Edits to a minibinder against bacterial proline--tRNA ligase

The target, a bacterial proline--tRNA ligase or one domain of it: MRGVEVGHIFKLGTKYSEAMNCTFVDKEGKSHPIQMGCYGIGVERTAAAVIEQHYDENGIKWPLSVAPYHVIVVPVNMKKEEQVENAEKIYKQLESIGVETILDDRDERPGFKFKDAELIGIPMRITVGKDIVEGKVEFILRETGEKELIALEDIEARVREEFKKNNVRL

The starting binder, 81 residues: GKMTIVEFRGVTVVVIESKDGERVLVIIFINGRIMVMLLIPVEQIPPDSKLIIEFRNVTTIVTFDKNKKVTKVEIEVRDHH

Co-folded model of the target and the binder:
Amino acid sequence: MRGVEVGHIFKLGTKYSEAMNCTFVDKEGKSHPIQMGCYGIGVERTAAAVIEQHYDENGIKWPLSVAPYHVIVVPVNMKKEEQVENAEKIYKQLESIGVETILDDRDERPGFKFKDAELIGIPMRITVGKDIVEGKVEFILRETGEKELIALEDIEARVREEFKKNNVRL
Amino acid sequence: GKMTIVEFRGVTVVVIESKDGERVLVIIFINGRIMVMLLIPVEQIPPDSKLIIEFRNVTTIVTFDKNKKVTKVEIEVRDHH
Repeated sequence: MRGVEVGHIFKLGTKYSEAMNCTFVDKEGKSHPIQMGCYGIGVERTAAAVIEQHYDENGIKWPLSVAPYHVIVVPVNMKKEEQVENAEKIYKQLESIGVETILDDRDERPGFKFKDAELIGIPMRITVGKDIVEGKVEFILRETGEKELIALEDIEARVREEFKKNNVRL
Repeated sequence: GKMTIVEFRGVTVVVIESKDGERVLVIIFINGRIMVMLLIPVEQIPPDSKLIIEFRNVTTIVTFDKNKKVTKVEIEVRDHH
């Protein structure tokens, strides 16, 4: 079965999909289907209590060991072919080594994408912006907010470093 | 942002209203596993409405007031469907 993505609802990358029915019912009792943006997730185990312990004013701060997604890849400008193509390559590269990754491919202002990434609490963000012309991207940790500019060829090693620091096996 | 958590019969629903008021995040856990995660733009939410999410034998109902703020989260678990 194919999920339907309509409008600006955030599409989640997932290995699994399961049907669900989502509708709004207004005060007059009329049903309005929502635009679909989420599928079932094949995450081993996550306790809801973890959210209560790892949360700030901007959203969830998932510990890497229990995060439903490890990395979010955000192209800044969907009209810039180099940004989009490299974001897709990074997404595929990380998925190929077992990193649960979201590609935020919405044609939306980057500030909204960044706020959404913080809200859903993804531990690592890779922002593909103007520096891609020099083969570089931003790498951001949700936990600390620290940003660093890294070369494309260093992305995999940098992500593996975070897994090692957190004692999480790929 | 405001967080609401409701738990019933092995189902936990977490609803988070973003700080800027532009998003509502709904996460549904069944037996400790995330099964549903929806990021909903507030612009899509009718005022004075209910979001009904049906997944397996679980129905989640999120109630919104006239300002599109979350006022209630309910879980129904059916024994068969």

The binder uses its strands to cover a broad site. Its first three strands meet two helical patches on the target, one around I51 and the other around D116 and L119. Its fourth reaches target M20, C38, W62 and P68, and its fifth pairs, backbone to backbone, with the target strand that carries F24. All structures and changes in binding here come from computation, with nothing measured at the bench. Each variant is made from, and compared with, the reference: the best design up to that point.

1. The edits are F29R, M37F and I45L. Binder F29 rests on target T46, A47, A48 and I51, while M37 touches target L12 and I45 touches target F24. With these in place, predicted binding is far weaker than for the reference. The variant finds no reliable placement. Putting a charge against a largely nonpolar patch could be costly, but the three edits cannot be separated.

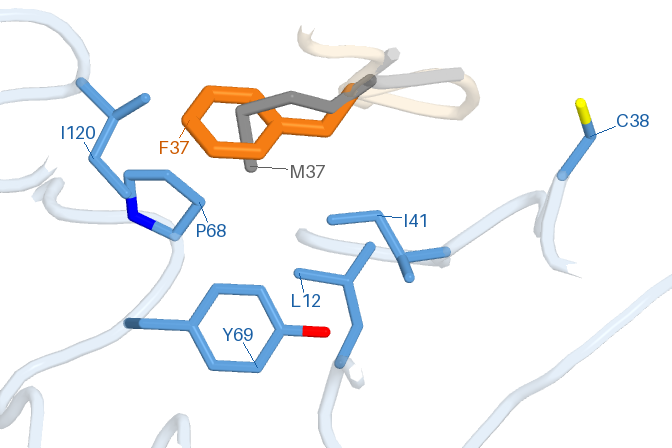
M37F near target L12, C38 and P68, with the old side chain gray, the new one orange and target residues blue. Each close-up shows one of several predicted models, with close polar atoms joined by dashes; the text goes by what most predictions agree on, which may be fewer bonds.

2. M35R replaces a fourth-strand methionine that only grazes target Y39, G40 and I41. For this variant, the interface is predicted to bind better, and it becomes the reference. R35 gains a backbone-to-backbone hydrogen bond with target I41. The strand may be better seated, though that contact does not explain why arginine should help.

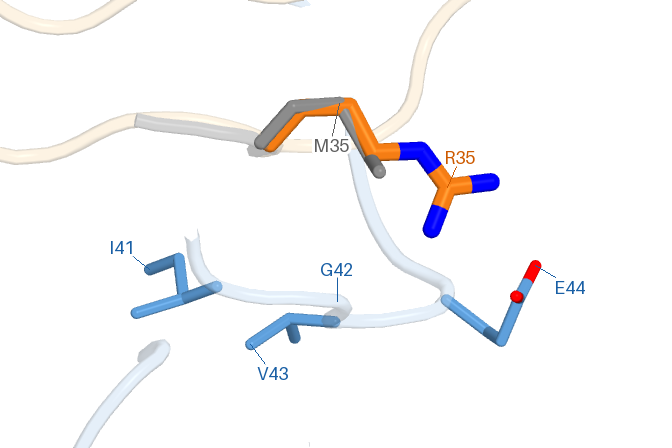
M35R beside target I41, G42, V43 and E44.

3. L39A comes with S49F. Binder L39 lies against target F10, D116 and L119; S49 merely brushes target F24 to D26. The complex is expected to bind far less tightly than the reference. No dependable pose emerges. Alanine may leave a cavity, or phenylalanine may crowd the paired strands.

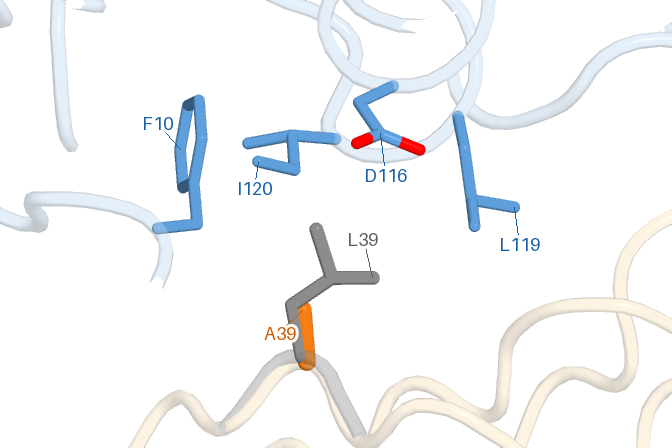
L39A, overlaid on the earlier design's pose, with target F10, D116, L119 and I120.

4. Next are M3F, I34Y and I53L. Binder M3 touches target I51, E52 and Y55, and I53 touches target C22. Binder I34 contacts target I41, W62 and P68, with a backbone hydrogen bond to V43. The prediction flags a large affinity loss. L53 keeps its contact and F3 loses target E52, while Y34 retains only a glancing touch on target I41, suggesting the ring fits poorly there.

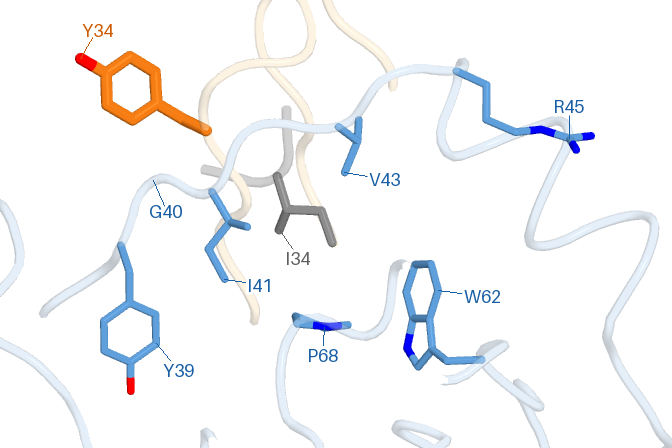
I34Y among target I41, V43, W62 and P68.

5. This variant combines L25M, I40V and Q44Y. Binder L25 sits on target L119 and I120; I40 and Q44 are marginal, near target F24. Following these edits, the modelled complex is much less stable. M25 keeps both partners and adds target I60, while V40 and Y44 stay marginal. The contacts leave the drop unexplained.

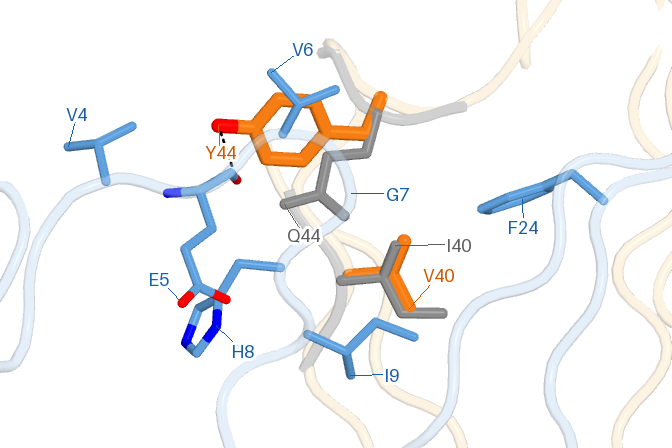
Q44Y and I40V near target G7, H8 and F24.

6. M3I and F29I alter two binder residues that share target I51, with F29 also covering target T46 to A48. The predicted effect on binding is negative. I3 keeps only target Y55, and I29 only target A48. Both have let go of I51, perhaps because isoleucine lacks the reach.

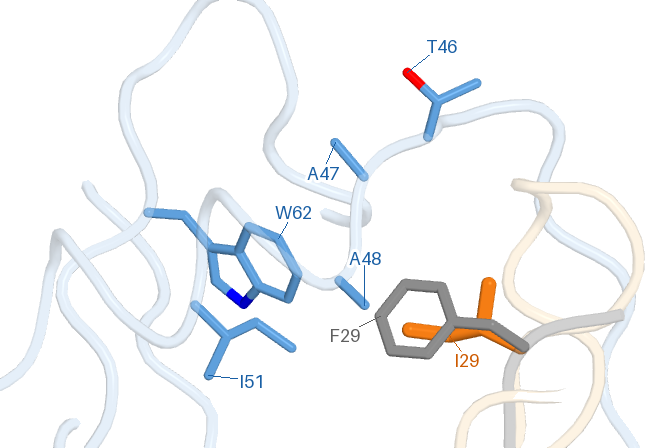
F29I with target T46, A47, A48 and I51.

7. The edits are G1N, V14I and I16T. Binder G1 hydrogen-bonds through its backbone to target Y55 and E57, V14 touches target I51, and I16 touches target Y55 and I60. With these in place, computed binding is far weaker. I14 adds target A48, but N1 has no lasting contact and the smaller, more polar T16 loses target I60. Either loss could contribute.

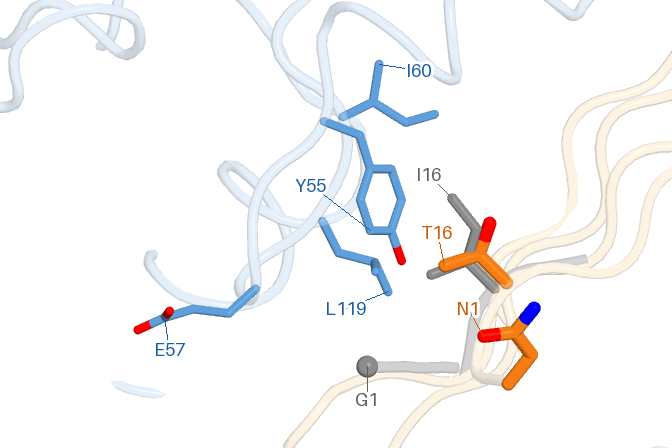
I16T and G1N near target Y55, E57 and I60.

8. P41Y comes with I45Y. Binder P41 hardly reaches target H8, and I45 rests on target F24. For this variant, the interface is predicted to bind better, and both edits enter the reference. Y45 stays on F24. Y41 lies against target F112 and D116 and hydrogen-bonds to target R106 and D116. Binder R23 also gains contacts with target F112 and K115, and no longer sits close to the like charge of target R106. Tyrosine seems suited to a spot that offers both a ring and polar partners.

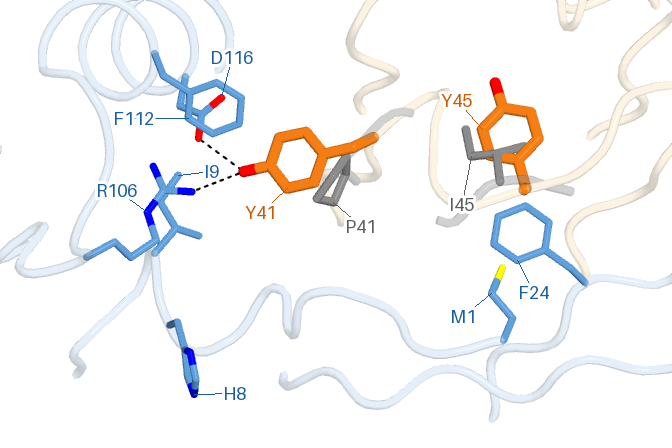
P41Y and I45Y with target F24, R106, F112 and D116.

9. Here the edits are K19E, I34E and F55Y. Binder K19 touches target E57, I34 covers target W62 and P68, and F55 lies on target E18 and M20. The complex is expected to bind more tightly, so all three are carried forward. E19 and E34 make little contact, and Y55 adds target C38. Binder R35 now takes over target W62 and P68 and hydrogen-bonds to the backbone of V66. Removing the isoleucine may make room for the arginine, though no edit is isolated.

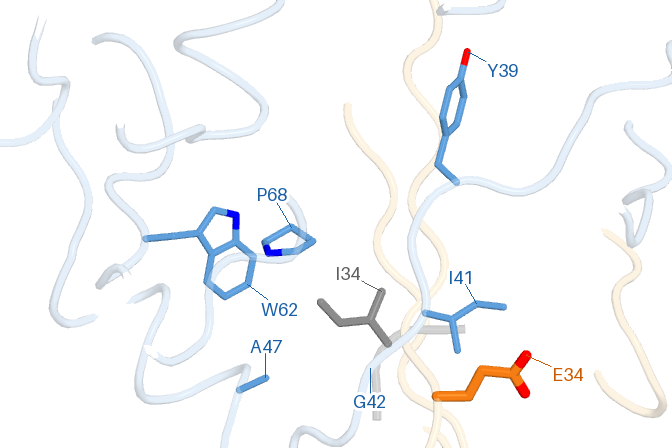
I34E near target I41, G42, W62 and P68.

10. Q44F is paired with K72E. Binder Q44 touches target V6, and K72 has no persistent partner. The prediction flags essentially no change in affinity, and the reference stays. F44 shifts to target Q35, apparently an even trade, while E72 remains out of contact.

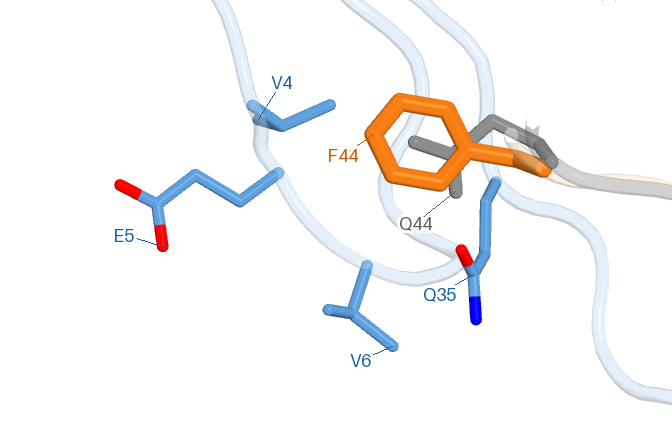
Q44F near target V6 and Q35.

11. Y41P restores the proline, removing a ring that contacts target G7, H8, F112 and D116 and hydrogen-bonds to R106 and D116. Following this edit, the modelled complex is less stable. P41 holds no steady contact, and binder R23 loses target F112 and K115 and again approaches target R106. The tyrosine therefore matters in its own right, probably in part by positioning R23.

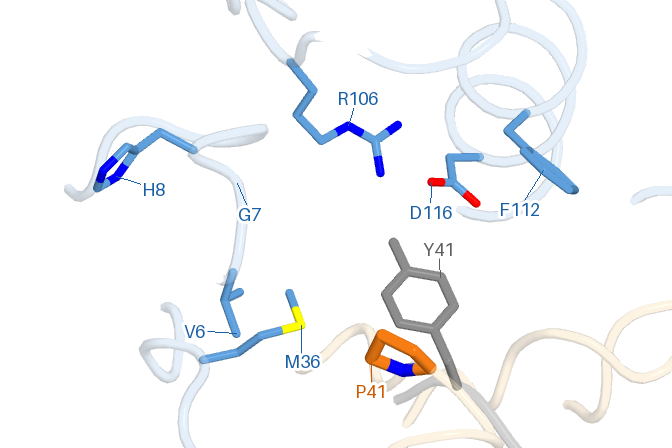
Y41P with target H8, R106, F112 and D116.

12. R9K, F29L and Q44F come together. Binder R9 has no stable contact, F29 now lies on target E44 and I51, and Q44 touches target V6. The predicted effect on binding is negative. Neither K9 nor F44 engages the target, and L29 settles on target T46 and A48. Like isoleucine earlier, it misses I51.

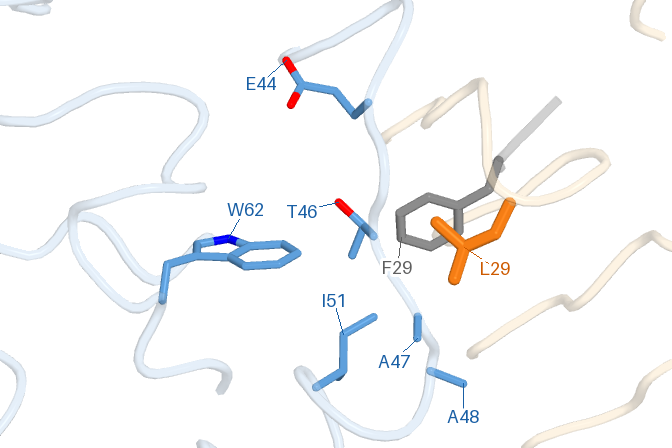
F29L with target E44, T46, A48 and I51.

13. R9K now appears alone, in a binder loop with no regular target partner. With it in place, predicted binding is about the same, and the reference is kept. K9 likewise stays free. Since Q44F was also in a neutral variant, F29L is the likeliest cause of the preceding loss.

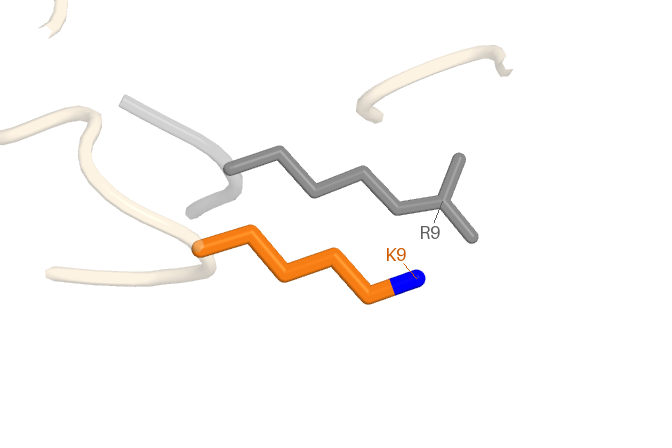
R9K, with no target residue close enough to draw.

14. E19K, E34I and R35M restore three starting residues. Binder E19 and E34 scarcely touch the target, whereas R35 contacts target W62 and P68, bonds to the V66 backbone and forms a salt bridge with target E44. For this variant, the interface is predicted to bind far worse. K19 regains a salt bridge with target E57 and I34 reclaims W62 and P68, but M35 makes only fleeting contact. Those recoveries apparently cannot replace the arginine's polar bonds.

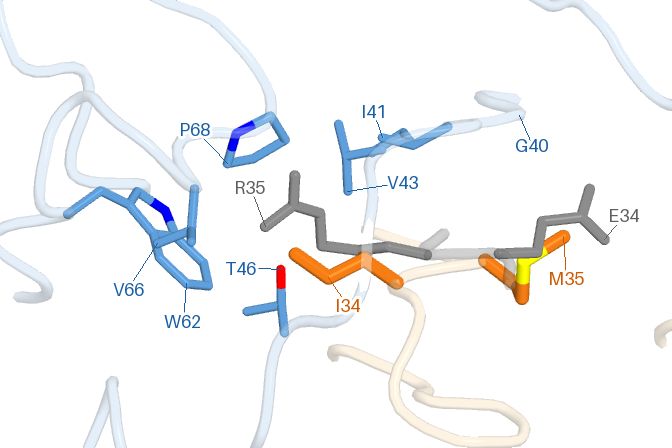
R35M and E34I with target I41, W62, V66 and P68.

15. The edits are I40L, Y41W and L51F. Binder I40 grazes target V6 and F24, Y41 bonds to target R106 and D116, and L51 rests on target F24. The complex is expected to bind less tightly. L40 stays marginal and F51 adds target C22 and I34. W41 lies on target H8 to F10 and R106 without the tyrosine's hydrogen bonds, and binder R23 loses its bond to target F112. A bigger ring seems no substitute for the hydroxyl.

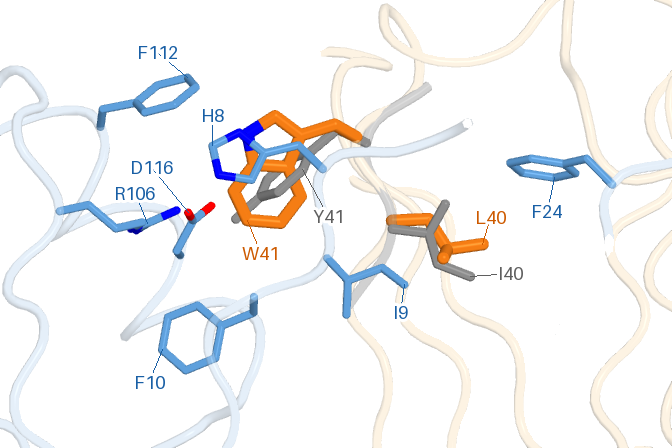
Y41W and I40L near target H8, I9, F10, R106 and D116.

16. L25E changes the binder leucine that sits on target L119 and I120. The prediction flags an affinity loss. E25 touches the same pair, so the likely cost is holding a carboxylate against two hydrophobic side chains.

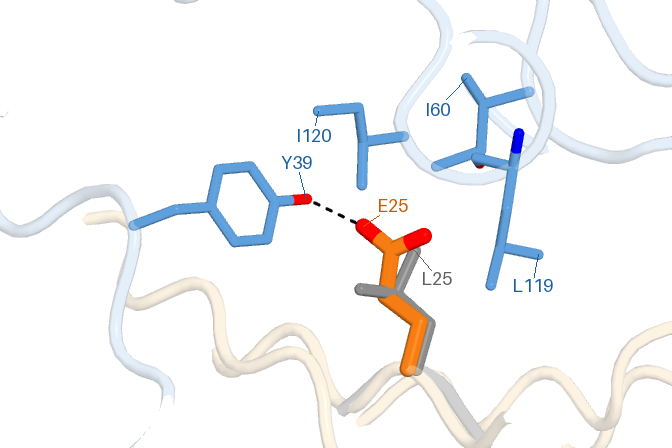
L25E against target L119 and I120.

17. E34Y replaces a binder glutamate that just brushes target I41 and G42. Following this edit, the modelled complex is less stable. Y34 gains nothing, while binder M37 loses target P68 and Y41 loses target H8. The bulky ring may disturb how the fourth strand sits.

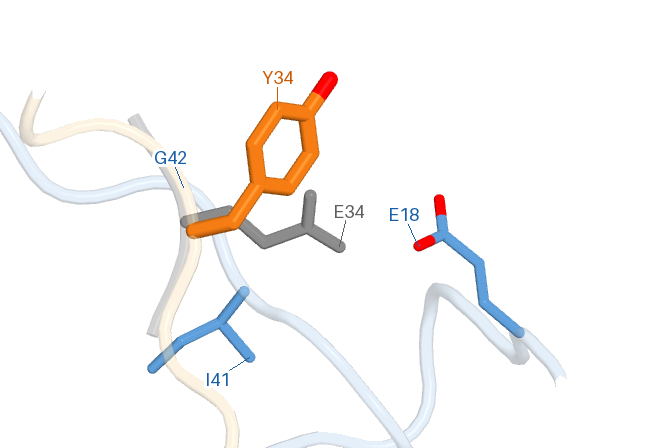
E34Y near target I41 and G42.

18. M3V comes with R23Q. Binder M3 touches target I51 and Y55. Binder R23 contacts target F112, K115 and L119, bonds to the F112 backbone and forms a salt bridge with D116. The predicted effect on binding is strongly negative. V3 loses target I51, while Q23 loses target F112 and keeps only a neutral hydrogen bond in place of the salt bridge. Both shorter side chains may contribute.

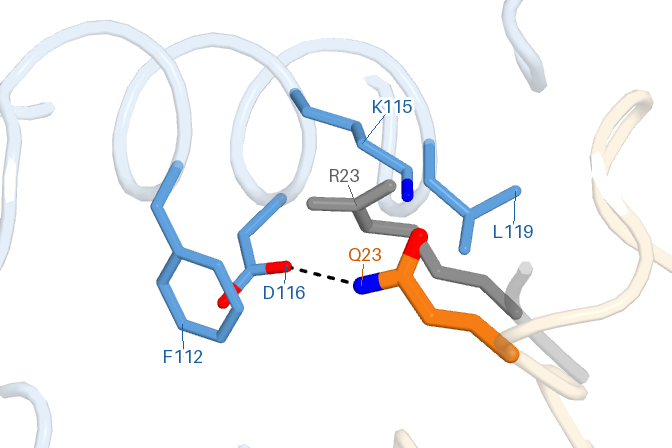
R23Q with target F112, K115, D116 and L119.

The best design overall is variant 9, which carries K19E, I34E, M35R, P41Y, I45Y and F55Y. It is predicted to bind far better than the start, with a confidently modelled interface.

Its sequence: GKMTIVEFRGVTVVVIESEDGERVLVIIFINGRERVMLLIYVEQYPPDSKLIIEYRNVTTIVTFDKNKKVTKVEIEVRDHH

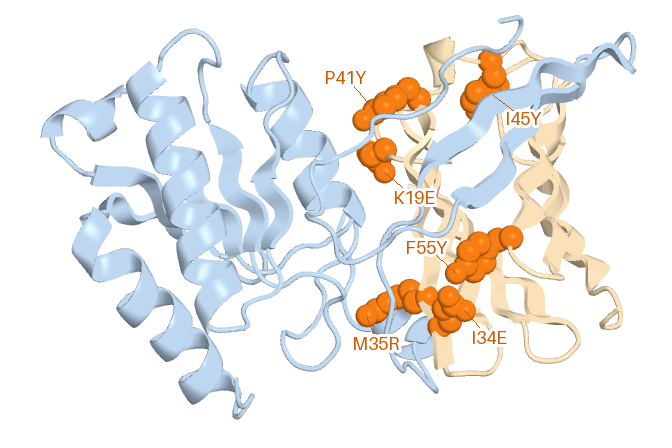
The whole final complex, with the target pale blue, the binder pale orange and side chains that differ from the start as orange spheres.

For this target, the predictions favor two polar anchors on the binder. One is tyrosine at 41, bonding to target R106 and D116, beside arginine at 23. The other is arginine at 35, reaching target E44, W62 and the V66 backbone, with a neighbor at 34, here glutamate, that leaves it room.

Between them, the models favor hydrophobic cover: leucine at 25 on target L119 and I120 and, on evidence from combined edits, phenylalanine at 29 and methionine at 3 on target I51, isoleucine at 16 and leucine at 39. The fifth strand's backbone pairing with target N21, T23 and V25 remains in the best design, as does the contact of binder positions 45 and 51 with target F24.

The predictions argue against a negative charge at binder position 25, tyrosine at 34, loss of the tyrosine at 41 and, less certainly, shorter side chains at 3, 23 and 29. Positions 9 and 72 stay off the target and appear to tolerate the changes tried.